# Side-chain swaps in a minibinder against a GNAT acetyltransferase

The target is a GNAT family N-acetyltransferase from Actinomycetes.

Target sequence: MRELRPQLASEQEFVQQVDRRQRPAGYRLIASMGEESAPALAVAGFRVGENLAWGHHLYIDDLSTVASARQQGHARALLNWLHDEADRLGCRQVHLDSGVGTNRTSAHRLYLNSGYHISSHHFSRGL

Starting binder: MLEYTLYFYEDGGEKSLFVSFRDKDGNPMTIFIFLEDDVAYAALPGPDRRLEDFENSDDFDDELSRYLKEMYKLGKKYLLQ

Predicted complex (target, then binder):
Amino acid sequence: MRELRPQLASEQEFVQQVDRRQRPAGYRLIASMGEESAPALAVAGFRVGENLAWGHHLYIDDLSTVASARQQGHARALLNWLHDEADRLGCRQVHLDSGVGTNRTSAHRLYLNSGYHISSHHFSRGL
Amino acid sequence: MLEYTLYFYEDGGEKSLFVSFRDKDGNPMTIFIFLEDDVAYAALPGPDRRLEDFENSDDFDDELSRYLKEMYKLGKKYLLQ
């Protein structure tokens, strides 16, 4: 079992990469915790991939923080870890999608503060 | 003259604005303009910037400050009305 414990908003907090199972499609999960063995306060799910448009890249599928722990730097710590991991893996780009509503202001601030830009539109269609 | 794409969103009386453009070197850039306590701010790399501080950006003699002056004009036009 592999484990990662980065520093967050306090010395008692850390991120633990949950390695209970490897997903067949390469989905990886990391978490930020208030203390060892405590429930996660924030989580991020991601994949490392390859395609023609982006080359070797890291895609952030999910990033969320429990309501009581929001605005305490947990999401930023996970994002910083993901950027370091992308660099370690030789990724050329990091990508994510975020909803466009005004209830996403905190997430949008985080991404723009972290150097992201809008690079494309996301289109979807029901079946 | 700055060419940009605006993404304006309004929901439940709250408004937000994204401005995407290319800097002088051709690199893509997006600035998120939002209100906090009726004051306009810009989110970009690093800390948020209070936009009214850049009203007279020509005095700062740097590219980013000139962009933020333009963002202040857009924030006034689209968010503070």

All structures and changes in binding here are computed predictions, not laboratory measurements.

## Ile31→Thr

The binder's Ile31, on strand 3, only grazes target Leu112. Is Ile31→Thr expected to increase affinity?

Result: No; a decrease is expected, and the starting design stays. Thr31 grazes the same residue, so the contacts do not explain the loss.

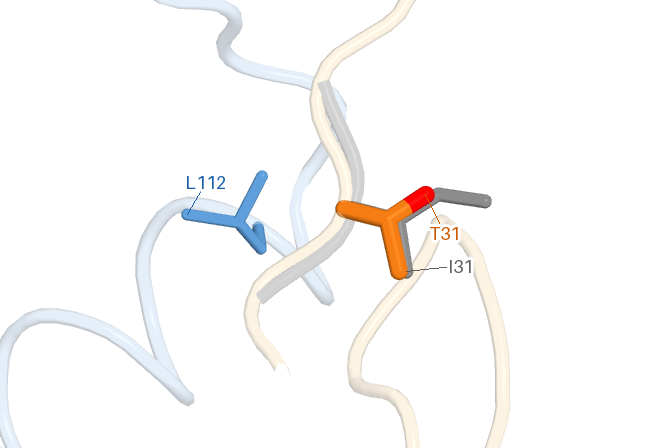
Ile31→Thr, with the old side chain gray, the new one orange and target Leu112 blue. These views use one predicted model apiece and draw its polar contacts as dashes; the text follows the consensus of the predictions, so the two can differ.

## Ala43→Arg

Binder Ala43, on strand 4, rests against target Arg109. What would you expect Ala43→Arg to do to binding strength, if anything?

Result: Probably weaken it greatly, so the swap is dropped. No reliable complex is predicted. A long, positive side chain likely crowds and repels the target's arginine.

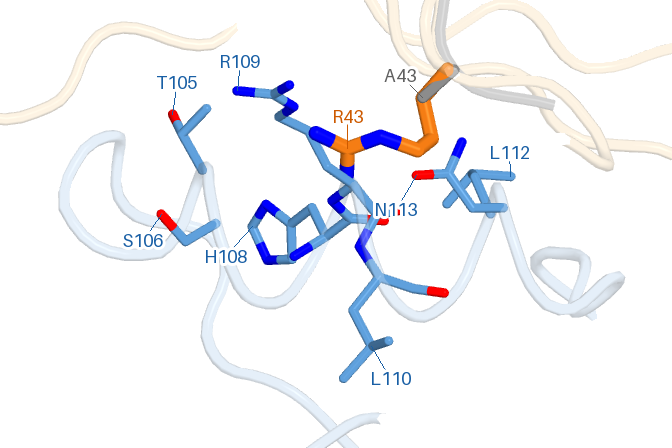
Ala43→Arg overlaid on the earlier pose, near target Arg109, Leu112 and Asn113.

## Phe18→Met, Glu36→Ile, Asp48→Phe

Binder Phe18 lies against target His108 and Ile118. Binder Glu36 brushes target Arg109, while binder Asp48 forms a salt bridge with that arginine and a hydrogen bond with target Asn113. What do these swaps do to the predicted strength of the complex?

Result: They weaken it sharply and are discarded. The mutant cannot be placed with confidence. Losing the salt bridge is a plausible cause, but no swap is tested alone.

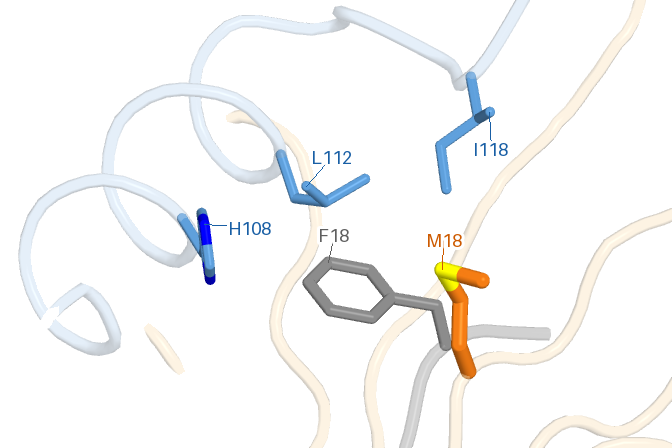
Phe18→Met overlaid on the earlier pose, with target His108, Leu112 and Ile118.

## Tyr9→Gln, Thr30→Tyr, Ala43→Val, Pro45→Tyr

In the binder, Tyr9 contacts target Val100, Ala43 meets target Arg109, and loop residue Pro45 skims the surface. Binder Thr30 nestles against target Leu112, His117 and Ile118, hydrogen-bonding to the last one's backbone. If you tried these swaps, what outcome would you anticipate?

Result: A large predicted decline, so none is kept. No dependable binding arrangement emerges; perhaps the larger side chains at binder positions 30, 43 and 45 do not fit.

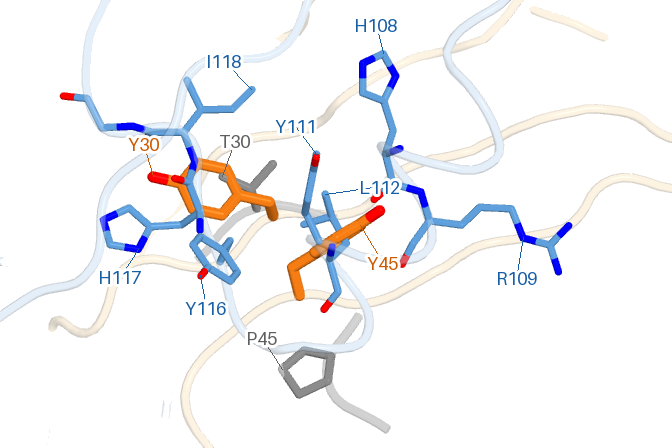
Pro45→Tyr and Thr30→Tyr overlaid on the earlier pose, near target Leu112, His117 and Ile118.

## Leu44→Tyr

Binder Leu44, on strand 4, hydrogen-bonds through its backbone to target Asn113. Is Leu44→Tyr expected to increase affinity?

Result: No; essentially no change is expected, and leucine stays. Tyr44 makes the same bond, probably because a backbone contact depends little on the side chain.

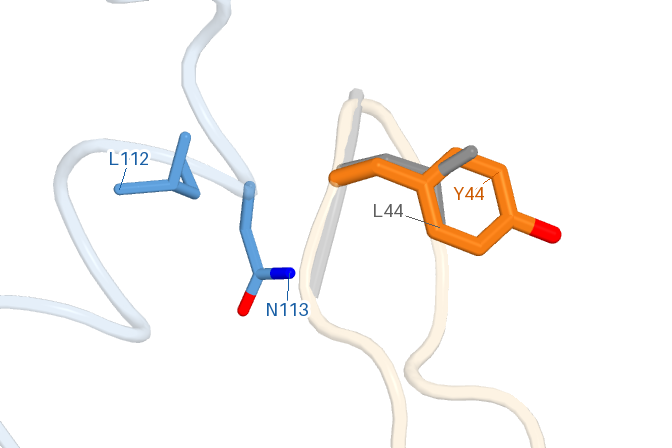
Leu44→Tyr beside target Leu112 and Asn113.

## Asp11→Gln, Phe18→Asn, Phe34→Glu, Asp48→Tyr

On the binder, Asp11 grazes target Thr102, Phe18 covers target His108 and Ile118, Phe34 covers target Thr105 and Arg109, and Asp48 pairs with target Arg109 and Asn113. What would you expect these swaps to do to binding?

Result: Probably weaken it severely, and they are set aside. The mutant's placement is uncertain. Removing two aromatic rings and a salt bridge together likely strips away too much of the interface.

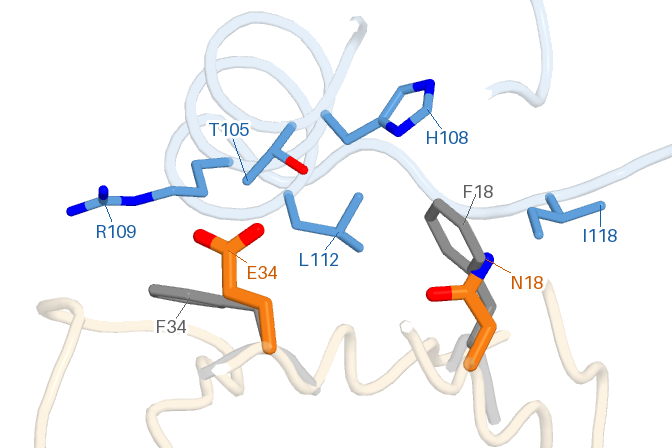
Phe34→Glu and Phe18→Asn overlaid on the earlier pose, near target His108, Arg109 and Ile118.

## Tyr7→Glu, Asp11→Glu, Phe32→Leu, Phe60→Glu

The binder's Tyr7 leans on target Ile118 and His121, and its Asp11 grazes target Thr102. Its Phe32 lies across the target helix at Thr105, His108, Arg109 and Leu112, while its Phe60 makes no lasting contact. What do these swaps do to the modelled strength of the complex?

Result: They weaken it, leaving the start as the best design so far. Glu7 hydrogen-bonds to target His121, Glu11 engages target Gly101 and Thr102, and binder Phe18 and Ala43 gain contact with target Leu112. However, Leu32 only skims the helix. Lost packing may outweigh the gains in this combination.

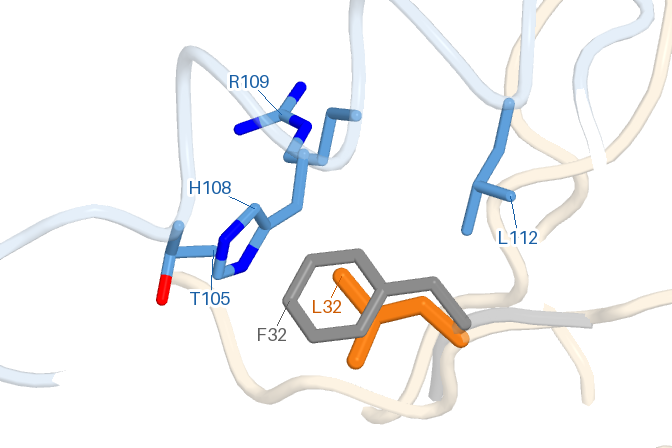
Phe32→Leu facing target Thr105, His108, Arg109 and Leu112.

## Lys15→Ile, Thr30→Gln, Ala43→Gly, Leu44→Lys

In the binder, Lys15 brushes target Thr102, Thr30 fits against target Leu112, His117 and Ile118, Ala43 meets target Arg109, and Leu44's backbone bonds to target Asn113. If you tried this mutant, what would you anticipate for binding?

Result: A steep predicted decline, so it is dropped. There is no trustworthy complex to inspect. Glutamine may be too long to reproduce threonine's hydrogen bond, and glycine may loosen strand 4.

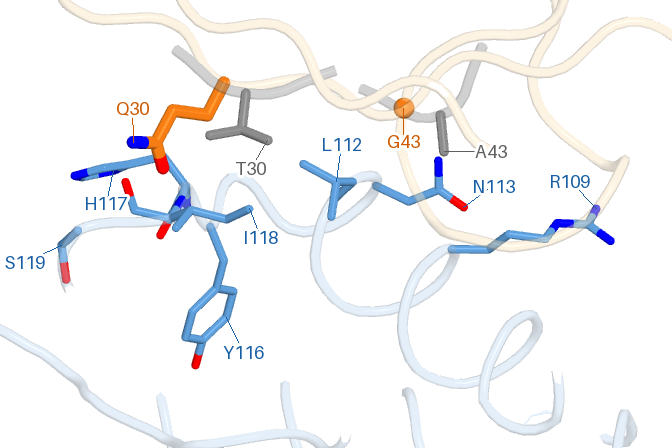
Thr30→Gln and Ala43→Gly overlaid on the earlier pose, near target Arg109, Leu112 and Ile118.

## Pro47→Gly

Binder Pro47, on strand 5, lightly touches target Asn113. Is Pro47→Gly expected to increase affinity?

Result: Yes, an increase is expected, and this mutant becomes the best design so far. Gly47 keeps the light touch, while binder Gly46 loses a hydrogen bond to target Asn113, so the contacts do not explain the gain. Glycine's flexibility may relieve backbone strain.

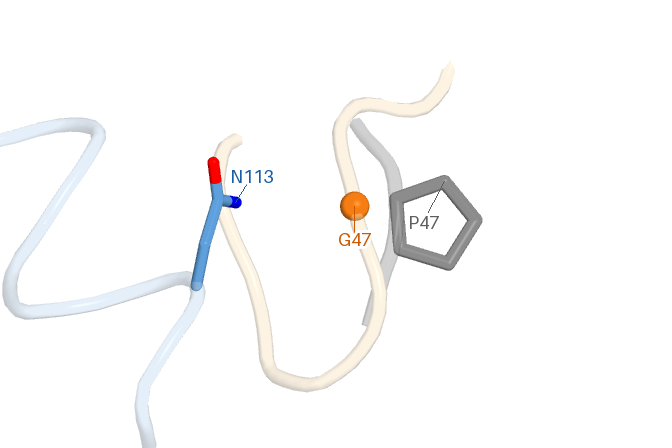
Pro47→Gly beside target Asn113.

## Tyr7→Arg, Glu14→Met, Ser16→Arg

Binder Tyr7, on strand 1, contacts target Ile118 and His121. On binder strand 2, Glu14 rests on target Thr102 and Ser16 grazes target Gly101. What would you expect these swaps to do to binding strength?

Result: Probably weaken it, so they are not carried forward. Arg16 hydrogen-bonds to the backbone of target Val100 and Gly101 and, like Met14, touches target Thr102. Arg7 retains target Ile118 but loses His121. Adding two positive charges while removing a negative one might offset the new bonds.

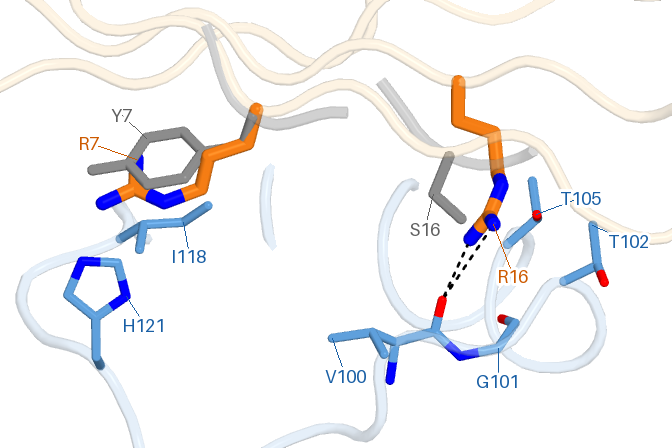
Ser16→Arg and Tyr7→Arg near target Val100, Gly101, Ile118 and His121.

## Thr30→Gln, Ala43→Trp, Asp48→Thr

Binder Thr30 bonds to the backbone of target Ile118, while binder Ala43 and Asp48 both engage target Arg109. If you tried these swaps, what outcome would you anticipate?

Result: A large predicted decline, and the best design so far stands. The mutant finds no convincing position. Tryptophan probably needs more room than alanine leaves, and neutral threonine cannot form a salt bridge.

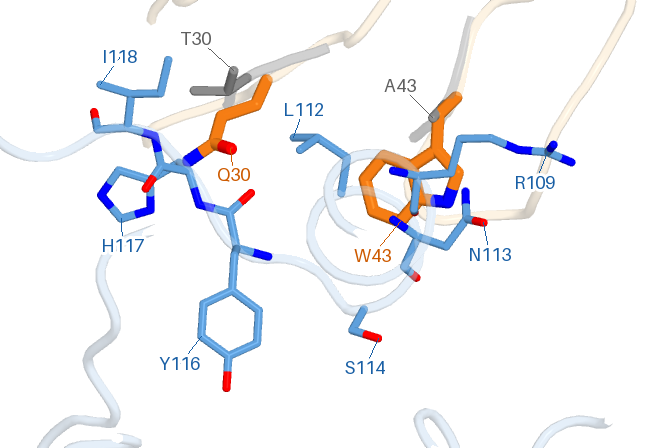
Thr30→Gln and Ala43→Trp overlaid on the earlier pose, near target Arg109, Asn113 and Ile118.

## Tyr7→Glu, Ser16→Arg, Phe32→Leu

The binder's Tyr7 contacts target Ile118 and His121, its Ser16 grazes target Gly101, and its Phe32 spans the target helix from Thr105 to Leu112. What do these swaps do to the predicted strength of the complex?

Result: They strengthen it, and all three join Gly47 in the best design so far. Glu7 hydrogen-bonds to target His121, and Leu32 sits against target His108, Arg109 and Leu112. Arg16 bonds to target His108 and the backbone of Val100 and Gly101. Binder Asp11 gains hydrogen bonds to target Thr102, while binder Glu14 loses its packing there.

Arginine's long reach and hydrogen-bond donors suit exposed loop backbone. Yet each swap has appeared in a losing mutant, so context seems to matter: the smaller Leu32 may give Arg16 room beside the helix.

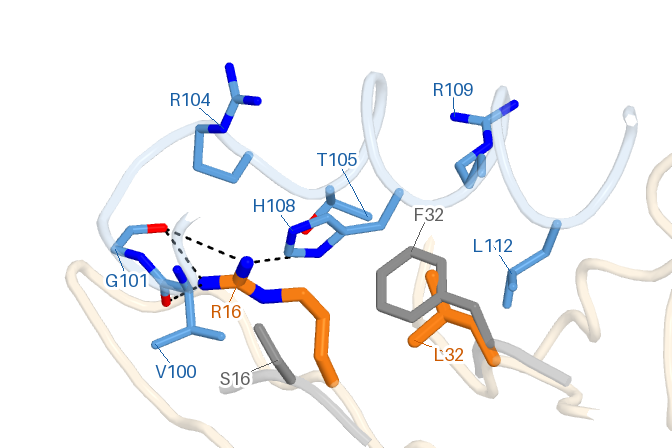
Phe32→Leu and Ser16→Arg near target Val100, Gly101, Thr105 and His108.

## Leu32→Arg

Binder Leu32, on strand 3, contacts target His108, Arg109 and Leu112. Is Leu32→Arg expected to increase affinity?

Result: No; a large decrease is expected, and leucine stays. The predicted complex is unreliable. The swap likely forces a positive charge into a snug site beside target Arg109.

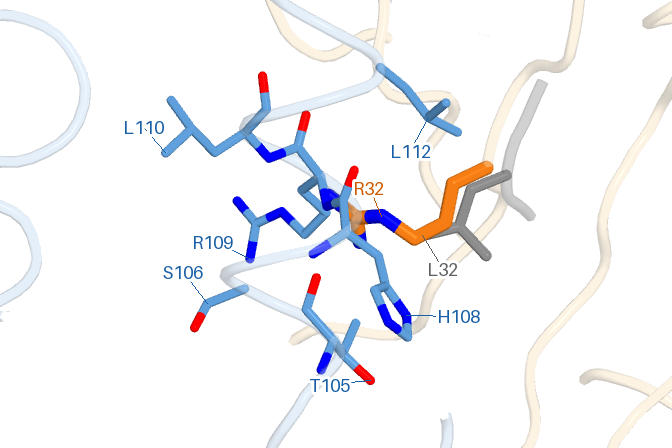
Leu32→Arg overlaid on the earlier pose, near target His108, Arg109 and Leu112.

## Glu7→Arg, Arg16→Met, Phe18→Asp, Ala43→Lys

In the binder, Glu7 bonds to target His121 and Arg16 to target Val100, Gly101 and His108. Binder Phe18 covers target His108, Leu112 and Ile118, and binder Ala43 meets target Arg109. What would you expect these swaps to do to binding?

Result: Probably weaken it greatly, so all are discarded. No contacts can be assigned confidently. Plausibly, Met16 forfeits hydrogen bonds, Asp18 puts charge against hydrophobic residues, and Lys43 repels the target's arginine.

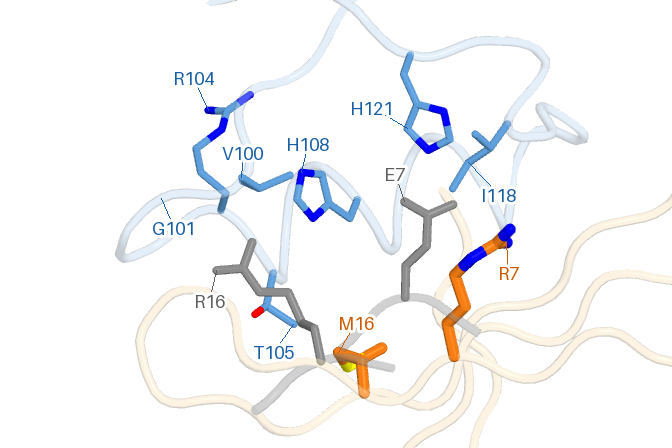
Arg16→Met and Glu7→Arg overlaid on the earlier pose, near target Val100, His108 and His121.

## Glu7→Arg, Ser57→Leu, Phe60→Glu, Leu79→Val

Binder Glu7 touches and hydrogen-bonds to target His121. The binder's loop residues Ser57 and Phe60, and its Leu79 in helix 2, make no persistent target contact. What do these swaps do to the modelled strength of the complex?

Result: They strengthen it, making this mutant the best design so far. Arg7 lies against target Ile118, and the other three still lack steady contacts. Binder Glu14 and Ala43 gain packing against target Thr102 and Leu112, respectively, though some other contacts with the target loop disappear. Arginine's hydrocarbon stem may suit isoleucine, but the other swaps could act through the binder's fold or charge, so none earns sole credit.

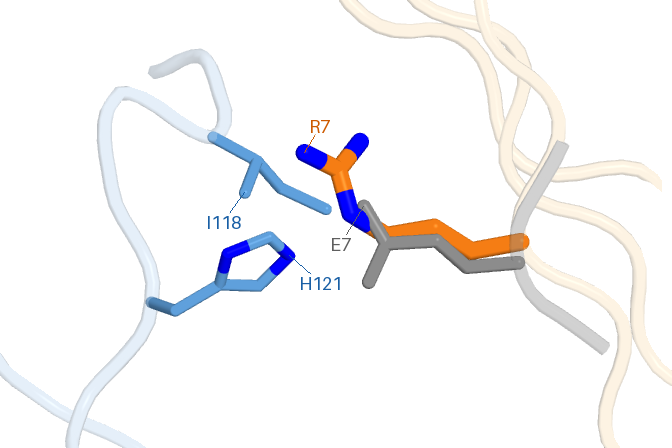
Glu7→Arg beside target Ile118 and His121.

## Arg7→Thr, Glu14→Tyr, Glu36→Asp, Asp48→Leu

Binder Arg7 and Glu14 rest on target Ile118 and Thr102, respectively. Binder Glu36 and Asp48 both form salt bridges with target Arg109, and Asp48 also bonds to target Asn113. If you tried these swaps, what would you anticipate?

Result: A large predicted decline, so none is kept. The mutant has no well-defined placement. Leucine removes one salt bridge and the shorter aspartate may not reach to make the other, which could explain the loss.

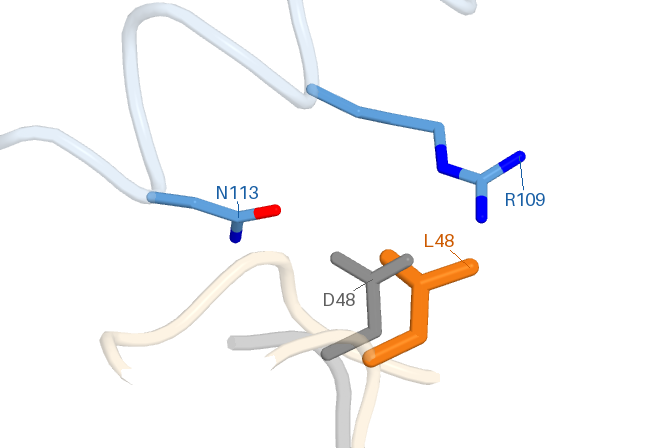
Asp48→Leu overlaid on the earlier pose, with target Arg109 and Asn113.

## The final design and what the target wants

Overall best design: MLEYTLRFYEDGGEKRLFVSFRDKDGNPMTILIFLEDDVAYAALPGGDRRLEDFENLDDEDDELSRYLKEMYKLGKKYVLQ

It carries Tyr7→Arg, Ser16→Arg, Phe32→Leu, Pro47→Gly, Ser57→Leu, Phe60→Glu and Leu79→Val. It is predicted to bind far better than the start, with a confidently modelled interface.

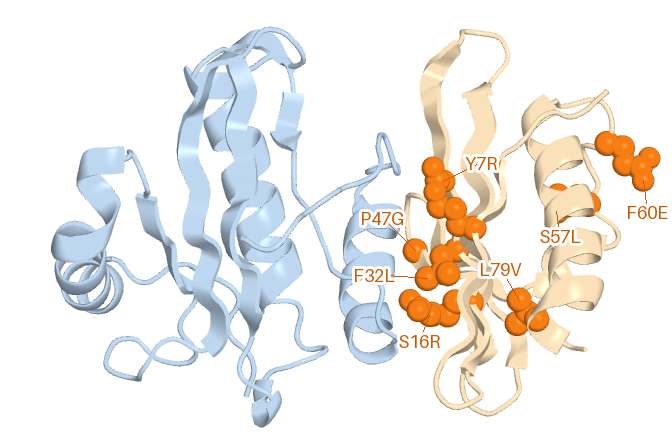
The final complex, with the target pale blue, the binder pale orange and side chains that differ from the start as orange spheres.

Around target Arg109, the predictions favor acidic partners at binder positions 36 and 48, a small alanine at 43 and an aromatic ring at 34. Over target Leu112 and Ile118, they favor the binder's hydrophobic Phe18 and compact, hydrogen-bonding Thr30. Every mutant altering position 18, 30, 43 or 48 fares far worse, although among these only Ala43→Arg is tested alone.

At the edges, binder Tyr9 packs against target Val100 and binder Arg16 bonds to its backbone, while binder Arg7 and Pro28 meet target Ile118 and His117. Both arginines are favored only in certain combinations. Target Asn113 is held partly by the backbone of binder residues 44 and 46, and glycine is preferred to proline at nearby 47.

The predictions also favor isoleucine over threonine at binder position 31 and a hydrophobic residue at 32, though Leu32 is not among the final design's main contacts. The clearest thing to avoid is a long, positive side chain at 32 or 43, facing the target's Arg109.